# Reading a minibinder interface through its replacements

The target is a transcriptional repressor from Candidatus Uhrbacteria, or possibly one domain of it.

Target: MDHCFIETNLKKIGLRKTVDRHKILERFAEHRTWSASQLFHALPHMDLSTVYRNIEILVQKNMIRPVHSHDDEIHYEQTQDTHHDHLICRQCDIVHCIPCPIRRISEHHLELFGLCETCKHQ

Starting binder: SNNNSVDLDNMTLSDVKDVIGEAADDYIDKGLTVRQFGERIIKYMRRKHREITGESLSAKLTVVGRTIYIRFVAPSGKIFEILLILQ

Predicted starting complex, target first:
């Protein structure tokens, strides 16, 4: 087998993994939390095992972290230097990350339940 | 400033954050109980909503230990809830 052919295919595989991981990171930059199921449904052409694998790697690298959610599935959010809280949309169930309004109480859990901008307008 | 909505009849997420922050400052500065903290959030939310819309919010407060839960209902029927757990 040609040495150039093998190296070219390994590069393609590496590029695919980089693209997949970048697409997942872009979703976390949307200032909301994600479960594996939500990522799977939002990312066409990415199978569920690839989603779980990248979540595991991103958690290991401290680029995302697990967070509490109201459903039965673990949710993740982008790791940030500052504490933030959550707004849960009652209609679409998207969890939005919001700046923390309670900075003088270091250990708290705050969730707001309402309508997101999209659902507010119909 | 209005990127994430709350949908209490033109109240913004920024308005809600200001209300919660002001109530939290009072809680710390005045040594309020957990229940008084929740009551202060309701008071300031109603004040802000009246300033913006001229109407009152309906509110129900539940306090269990160090957990504050508040359900607001606007005259429009829109619902907003706050869950706050103090560690």
């Amino acid at each position: 087998m040609d040495h150039c052919f093998i190296e070219t295919n390994l590069k393609k595989i590496g590029l695919r993994k980089t693209v997949d991981r970048h697409k997942i990171l872009e979703r976390f930059a949307e200032h909301r939390t994600w479960s594996a199921s939500q990522l799977f449904h939002a990312l066409p052409h990415m199978d569920l095992s690839t989603v779980y694998r990248n979540i595991e790697i991103l958690v290991q690298k401290n680029m995302i972290r697990p967070v509490h959610s109201h459903d039965d599935e673990i949710h993740y959010e982008q790791t940030q230097d500052t504490h933030h809280d959550h707004l849960i949309c009652r209609q679409c169930d998207i969890v939005h990350c919001i700046p923390c309004p309670i900075r003088r109480i270091s250990e708290h859990h705050l969730e707001l339940f309402g309508l997101c901008e999209t659902c507010k307008h119909q | 400033s209005n990127n994430n909505s709350v949908d209490l009849d033109n109240m913004t997420l920024s308005d809600v954050k200001d209300v919660i922050g002001e109530a939290a400052d009072d809680y710390i500065d005045k040594g309020l109980t957990v229940r008084q903290f929740g009551e202060r959030i309701i008071k300031y939310m109603r004040r802000k909503h009246r300033e913006i819309t001229g109407e009152s919010l309906s509110a129900k407060l539940t306090v269990v230990g160090r957990t504050i839960y508040i359900r607001f209902v606007a005259p429009s029927g829109k619902i907003f809830e706050i869950l706050l757990i103090l560690q």

All structures are models, and each verdict on binding comes from computation rather than measurement.

## Trial 1

Binder L13, in helix 1, packs against target I98, while binder I85, in strand 3, packs against target H109 and shares a backbone hydrogen bond with it. What do L13I and I85V do?

Result: The score is essentially unchanged, so the starting binder remains the working design. I13 adds target L87 and binder I20 reaches target L110, while V85 keeps only its backbone bond. Gains and losses may cancel.

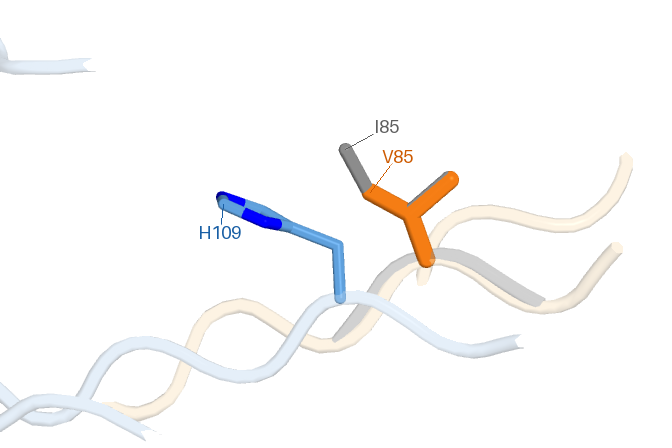
Binder I85V beside target H109, with the old side chain gray, the new one orange and the target blue. Each close-up shows one of several predicted models, with close polar atoms joined by dashes; the discussion ignores those that don't recur across predictions.

## Trial 2

In the binder's N-terminal loop, N2 grazes target E117 and D7 rests on target L115. In helix 1, D25 forms a salt bridge with target R104, and I28 packs against target R104 and I105. How do N2L, D7T, D25T and I28S fare?

Result: They are predicted to destabilize the complex. L2 finds target H31, but the other three barely reach their partners, probably costing both charge pairing and hydrophobic cover.

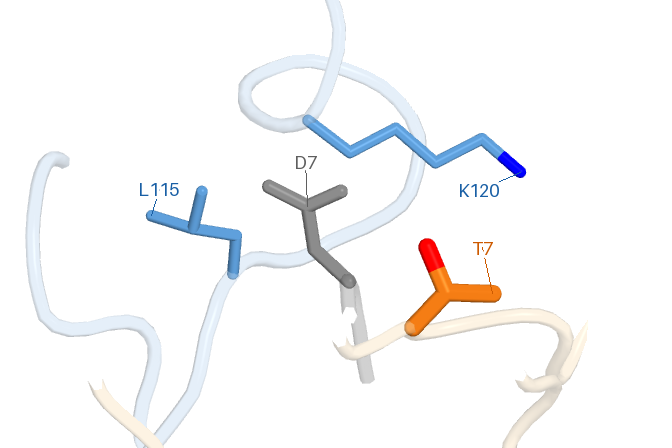
Binder D7T with target L115 and K120.

## Trial 3

Binder F80, in strand 3, lies against target L112 and F113. What happens with F80R?

Result: The variant is inferior by the score. Arginine only brushes F113, and its charged tip likely suits this hydrophobic patch less than an aromatic ring does.

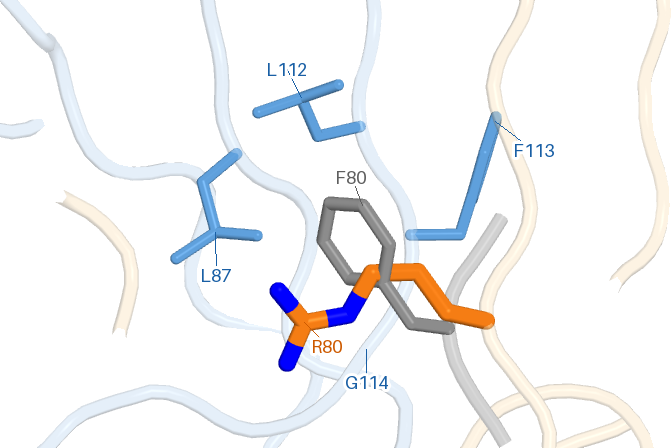
Binder F80R with target L87, L112, F113 and G114.

## Trial 4

Binder I28 covers target R104 and I105, and binder L83, in strand 3, pairs its backbone with target E111. What comes of I28Q and L83W?

Result: Predicted stability falls. The old contacts persist, and Q28 even adds a hydrogen bond to the R104 backbone, so the contacts do not explain the decline.

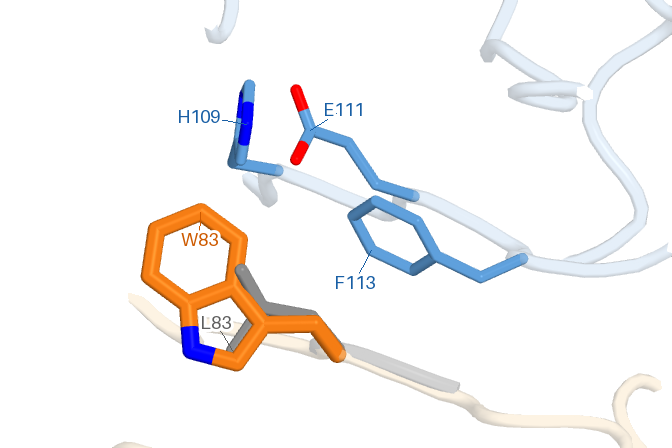
Binder L83W with target H109, E111 and F113.

## Trial 5

Binder Y27, in helix 1, contacts target I105, and binder I82, in strand 3, contacts target L112. What is the effect of Y27V and I82V?

Result: The pair is predicted to stabilize the complex and enters the working design. V27 has no steady contact, V82 retains L112, and binder I20 gains target L110. Smaller side chains may let the surfaces settle together, though neither replacement can be credited alone.

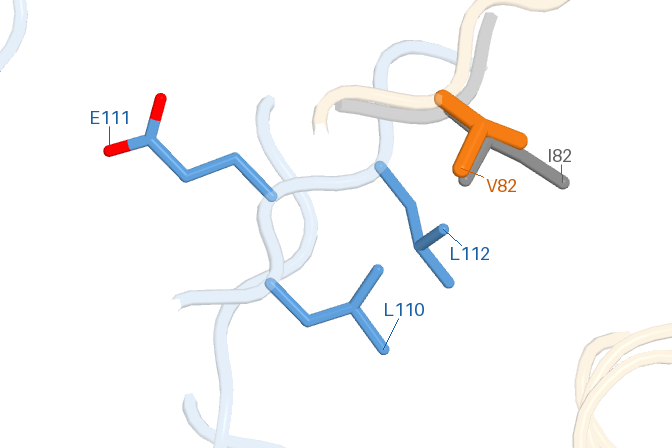
Binder I82V with target L110, E111 and L112.

## Trial 6

Two binder loop residues hold target L115: V6 by a backbone hydrogen bond and D7 by packing. How does the design respond to V6R and D7N?

Result: It is far inferior by the score. The binder shifts, neither new residue keeps a steady contact, and binder S5 leaves target C116 and E117. The loop seems to help position the binder.

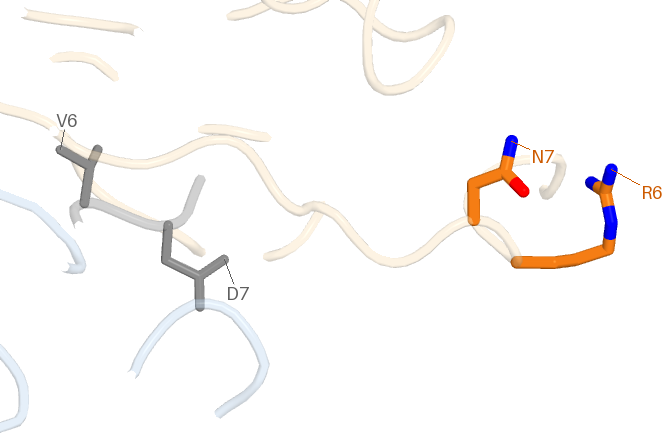
Binder V6R and D7N, with the old binder superposed on the new pose.

## Trial 7

Binder N4 lightly touches several target residues, including L87 and E117. Binder A24 meets target I102, D25 pairs with target R104, and V82 meets target L112. What follows from N4F, A24K, D25R and V82D?

Result: Strong destabilization is predicted, and no binding arrangement can be modelled reliably. Plausible causes include charges placed against hydrophobic residues and an arginine facing R104.

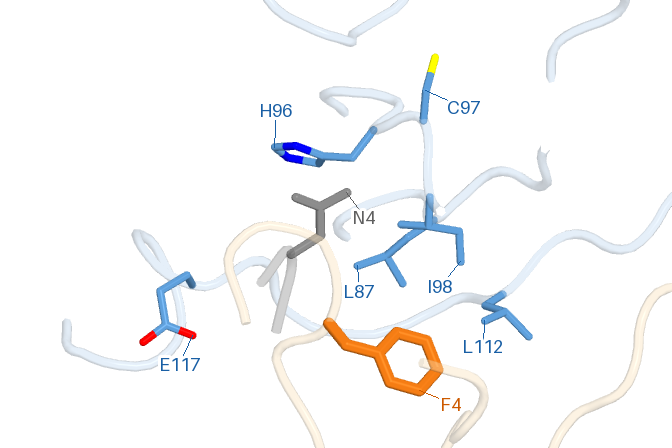
Binder N4F with target L87, H96, I98 and E117.

## Trial 8

Binder N4 skims target E117 and its surroundings, and G21 skims target P101. In binder strand 3, E81 forms a salt bridge with target R90 and adjoins target F113, while I85 adjoins target H109. Where do N4Y, G21Y, E81M and I85Y lead?

Result: By the score, this variant is greatly inferior, and its placement is uncertain. Three tyrosines may crowd the interface, and methionine cannot form a salt bridge.

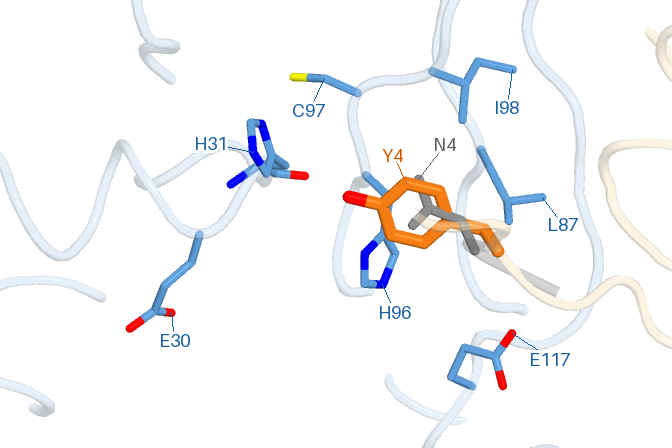
Binder N4Y, overlaid on the earlier design's pose, near target H31, L87, H96 and E117.

## Trial 9

Binder D7 touches target L115, and E81 engages target R90 and F113. At the binder's C-terminus, L86 grazes target I105, E107 and H108, and Q87 bonds to the E107 backbone. What do D7A, E81D, L86F and Q87M bring?

Result: The complex is predicted to be much less stable. D81 keeps its partners, F86 and M87 add packing, and A7 moves to target G114. Binder S5 loses target C116 and E117, so a disturbed loop may be responsible.

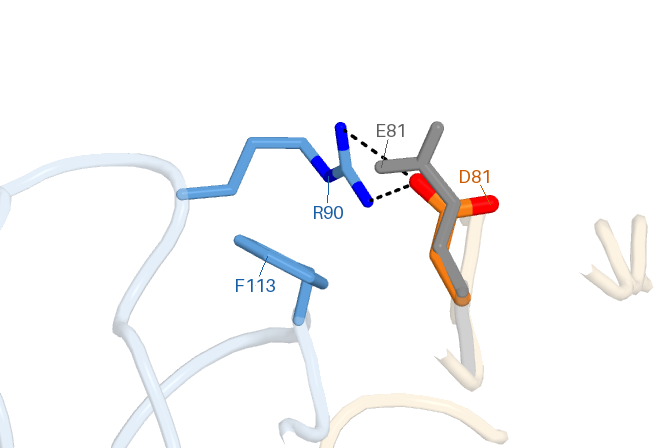
Binder E81D with target R90 and F113.

## Trial 10

Binder D7 sits on target L115, and binder V82 on target L112. How do D7E and the reversion V82I compare?

Result: Together they are markedly inferior by the score. I82 still meets L112, but E7 has no steady partner and binder V6 loses its backbone bond to L115. The loop is again a suspect, although the reversion may contribute.

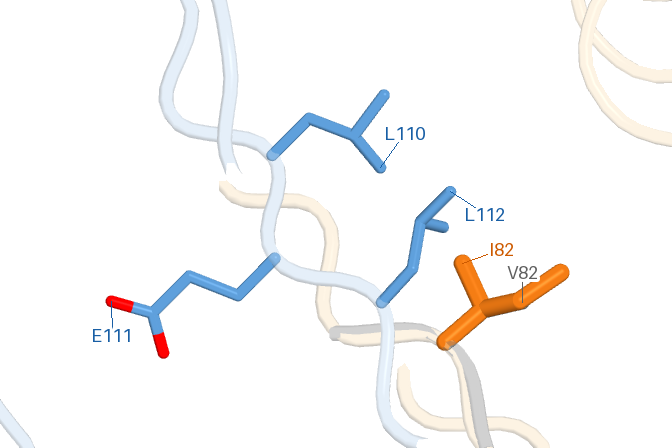
Binder V82I with target L110, E111 and L112.

## Trial 11

Binder N3 brushes target E117. Along binder helix 1, K17 contacts target P101, D25 pairs with target R104, and I28 covers target R104 and I105. What changes with N3D, K17L, D25E and I28V?

Result: This set is superior by the score, and all four join the working design. L17 spans target P99 and P101, while the others preserve their contacts. Leucine plausibly suits the nonpolar proline rings better than lysine, but its effect is not isolated.

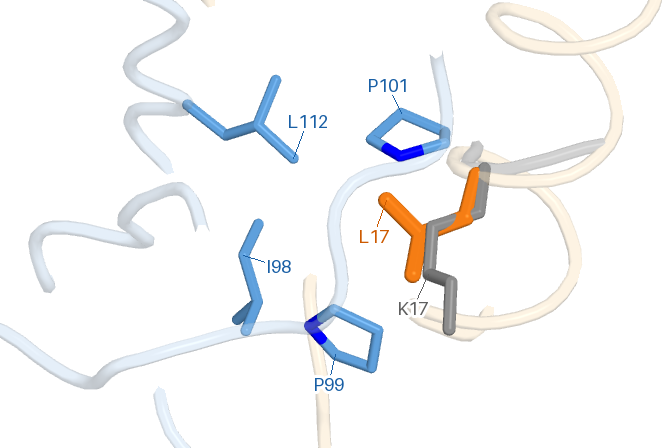
Binder K17L with target I98, P99, P101 and L112.

## Trial 12

Binder N4 grazes target E117, and S5 packs against target C116 and K120. Binder A24 meets target I102, and I85 meets target H109. What do N4E, S5H, A24Y and I85T produce?

Result: They are predicted to destabilize the complex severely. E4 and H5 gain hydrogen bonds to target H96 and E117, respectively, but T85 loses its packing, and binder E25 and D29 both lose their salt bridges to R104. Bulky Y24 may push the helix away.

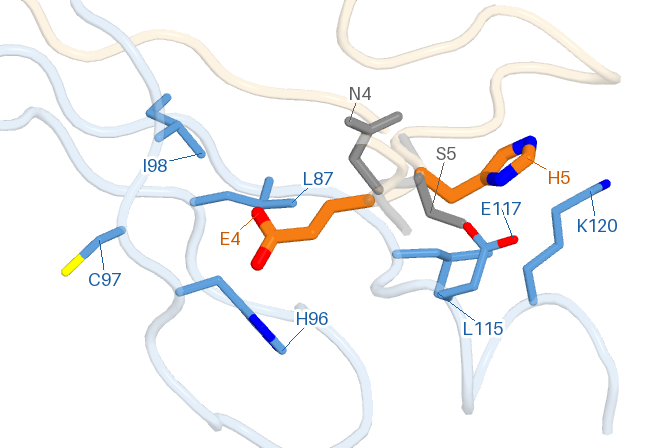
Binder S5H and N4E with target L87, H96, E117 and K120.

## Trial 13

Binder E81 pairs with target R90 and adjoins target F113, while binder Q87 packs and bonds with target E107. How do E81Q and Q87H perform?

Result: Predicted stability holds about level, and the working design stays. Q81 hydrogen-bonds to R90, and H87 adds target H108. A neutral polar partner for R90 appears acceptable, at least in this combination.

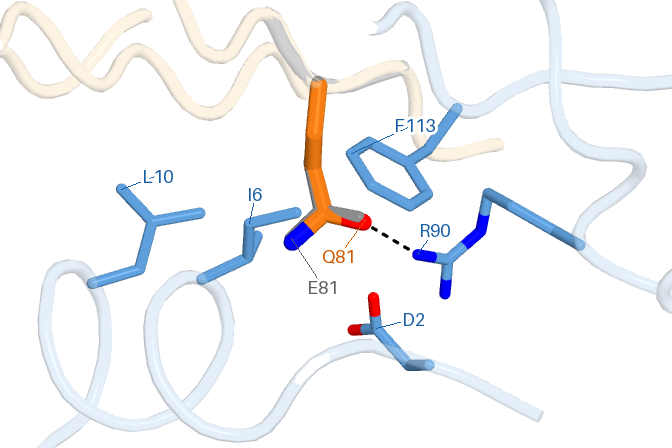
Binder E81Q near target R90 and F113, with the old binder superposed on the new pose.

## Trial 14

Binder I20, in helix 1, packs against target P101, I102 and L110, and binder Q87 adjoins target E107. What about I20T and Q87R?

Result: The score rates this pair inferior. R87 adds a hydrogen bond to target H109, but T20 loses L110, and binder V6 loses its bond to target L115. Threonine is probably too small and polar for this hydrophobic cluster.

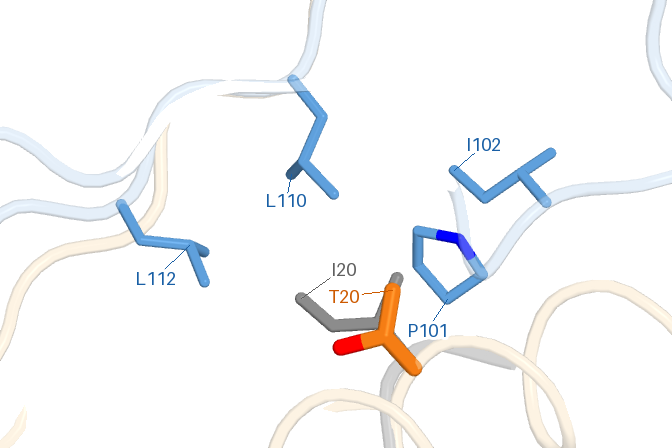
Binder I20T with target P101, I102, L110 and L112.

## Trial 15

Binder S5 contacts target C116 and K120, and V6 bonds to the backbone of target L115. Binder E25 and E81 pair with target R104 and R90, respectively. How do S5F, V6I, E25K and E81L turn out?

Result: A large loss of stability is predicted. F5 and I6 reach target L87, but the backbone bond and both salt bridges vanish. The new hydrophobic packing apparently cannot compensate.

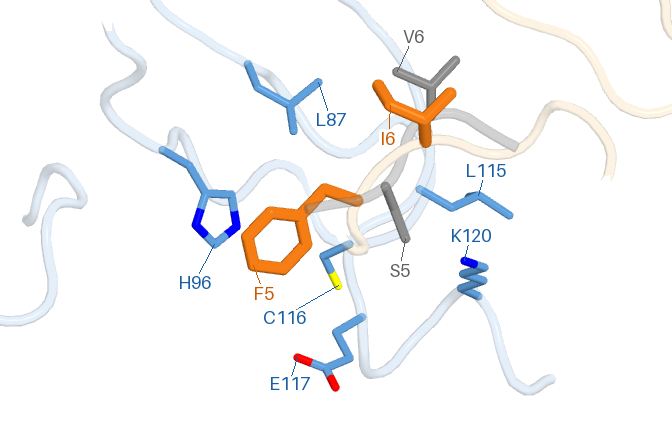
Binder S5F and V6I with target L87, H96, L115 and C116.

## Trial 16

Binder E81 has a salt bridge to target R90, plus packing and a backbone bond with target F113. What does E81Y do alone?

Result: It is predicted to destabilize the complex. Tyrosine keeps the F113 contacts and packs against target H68 and R90, but makes no polar bond to R90. Given the tolerance of glutamine, that bond may matter more than the charge.

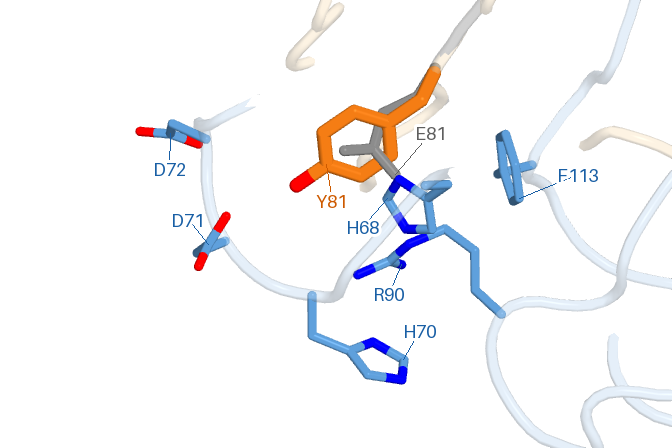
Binder E81Y near target H68, R90 and F113, with the old binder superposed on the new pose.

## Trial 17

Binder S5 rests against target C116 and K120. What is the consequence of S5G?

Result: The replacement is predicted to stabilize the complex and is kept. Glycine itself hardly touches the target, but binder D3 now packs against target E117, D7 reaches target K120, and the M11 backbone hydrogen-bonds to K120. Glycine's small size and flexibility likely let its neighbors approach.

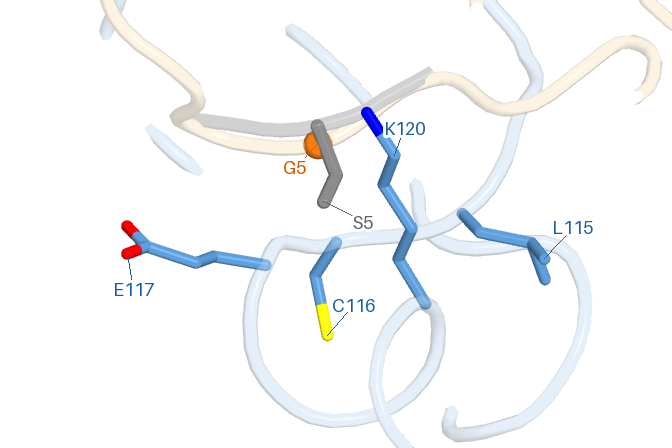
Binder S5G with target L115, C116, E117 and K120.

## What the predictions favor

The best design carries N3D, S5G, K17L, D25E, Y27V, I28V and I82V, and is far superior to the start by the score.

Final binder: SNDNGVDLDNMTLSDVLDVIGEAAEDVVDKGLTVRQFGERIIKYMRRKHREITGESLSAKLTVVGRTIYIRFVAPSGKIFEVLLILQ

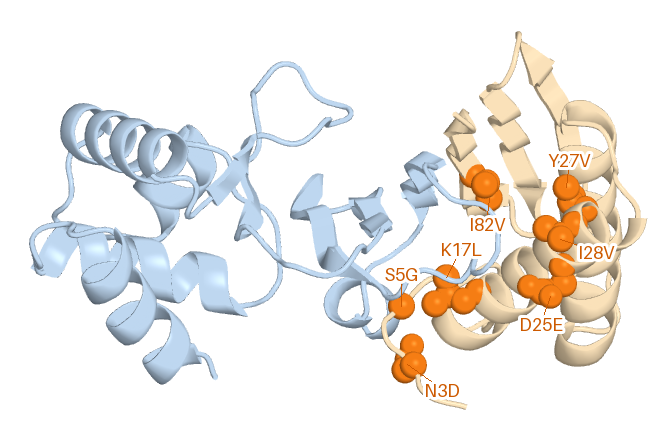
The final complex, with the target pale blue, the binder pale orange and the changed side chains as orange spheres.

The predictions favor a binder strand whose residues 81, 83, 85 and 87 pair through their backbones with target F113, E111, H109 and E107. Hydrophobic binder F80, V82 and L84 cover the target around L110 and L112, and position 81 does best with a polar partner for target R90.

Binder helix 1 is favored with aliphatic side chains at 13, 17, 20, 24 and 28, against target I98, P99, P101, I102 and I105, and acids at 25 and 29 facing target R104.

The favored binder loop has glycine at 5, keeps V6 and D7 against target L115, and places D3 in a salt bridge with target K120. Every variant replacing D7 scores lower, though always alongside other replacements.

The predictions argue against charges on the hydrophobic patches, positive residues opposite R104, and bulky additions that gain contacts at the expense of existing backbone bonds or salt bridges.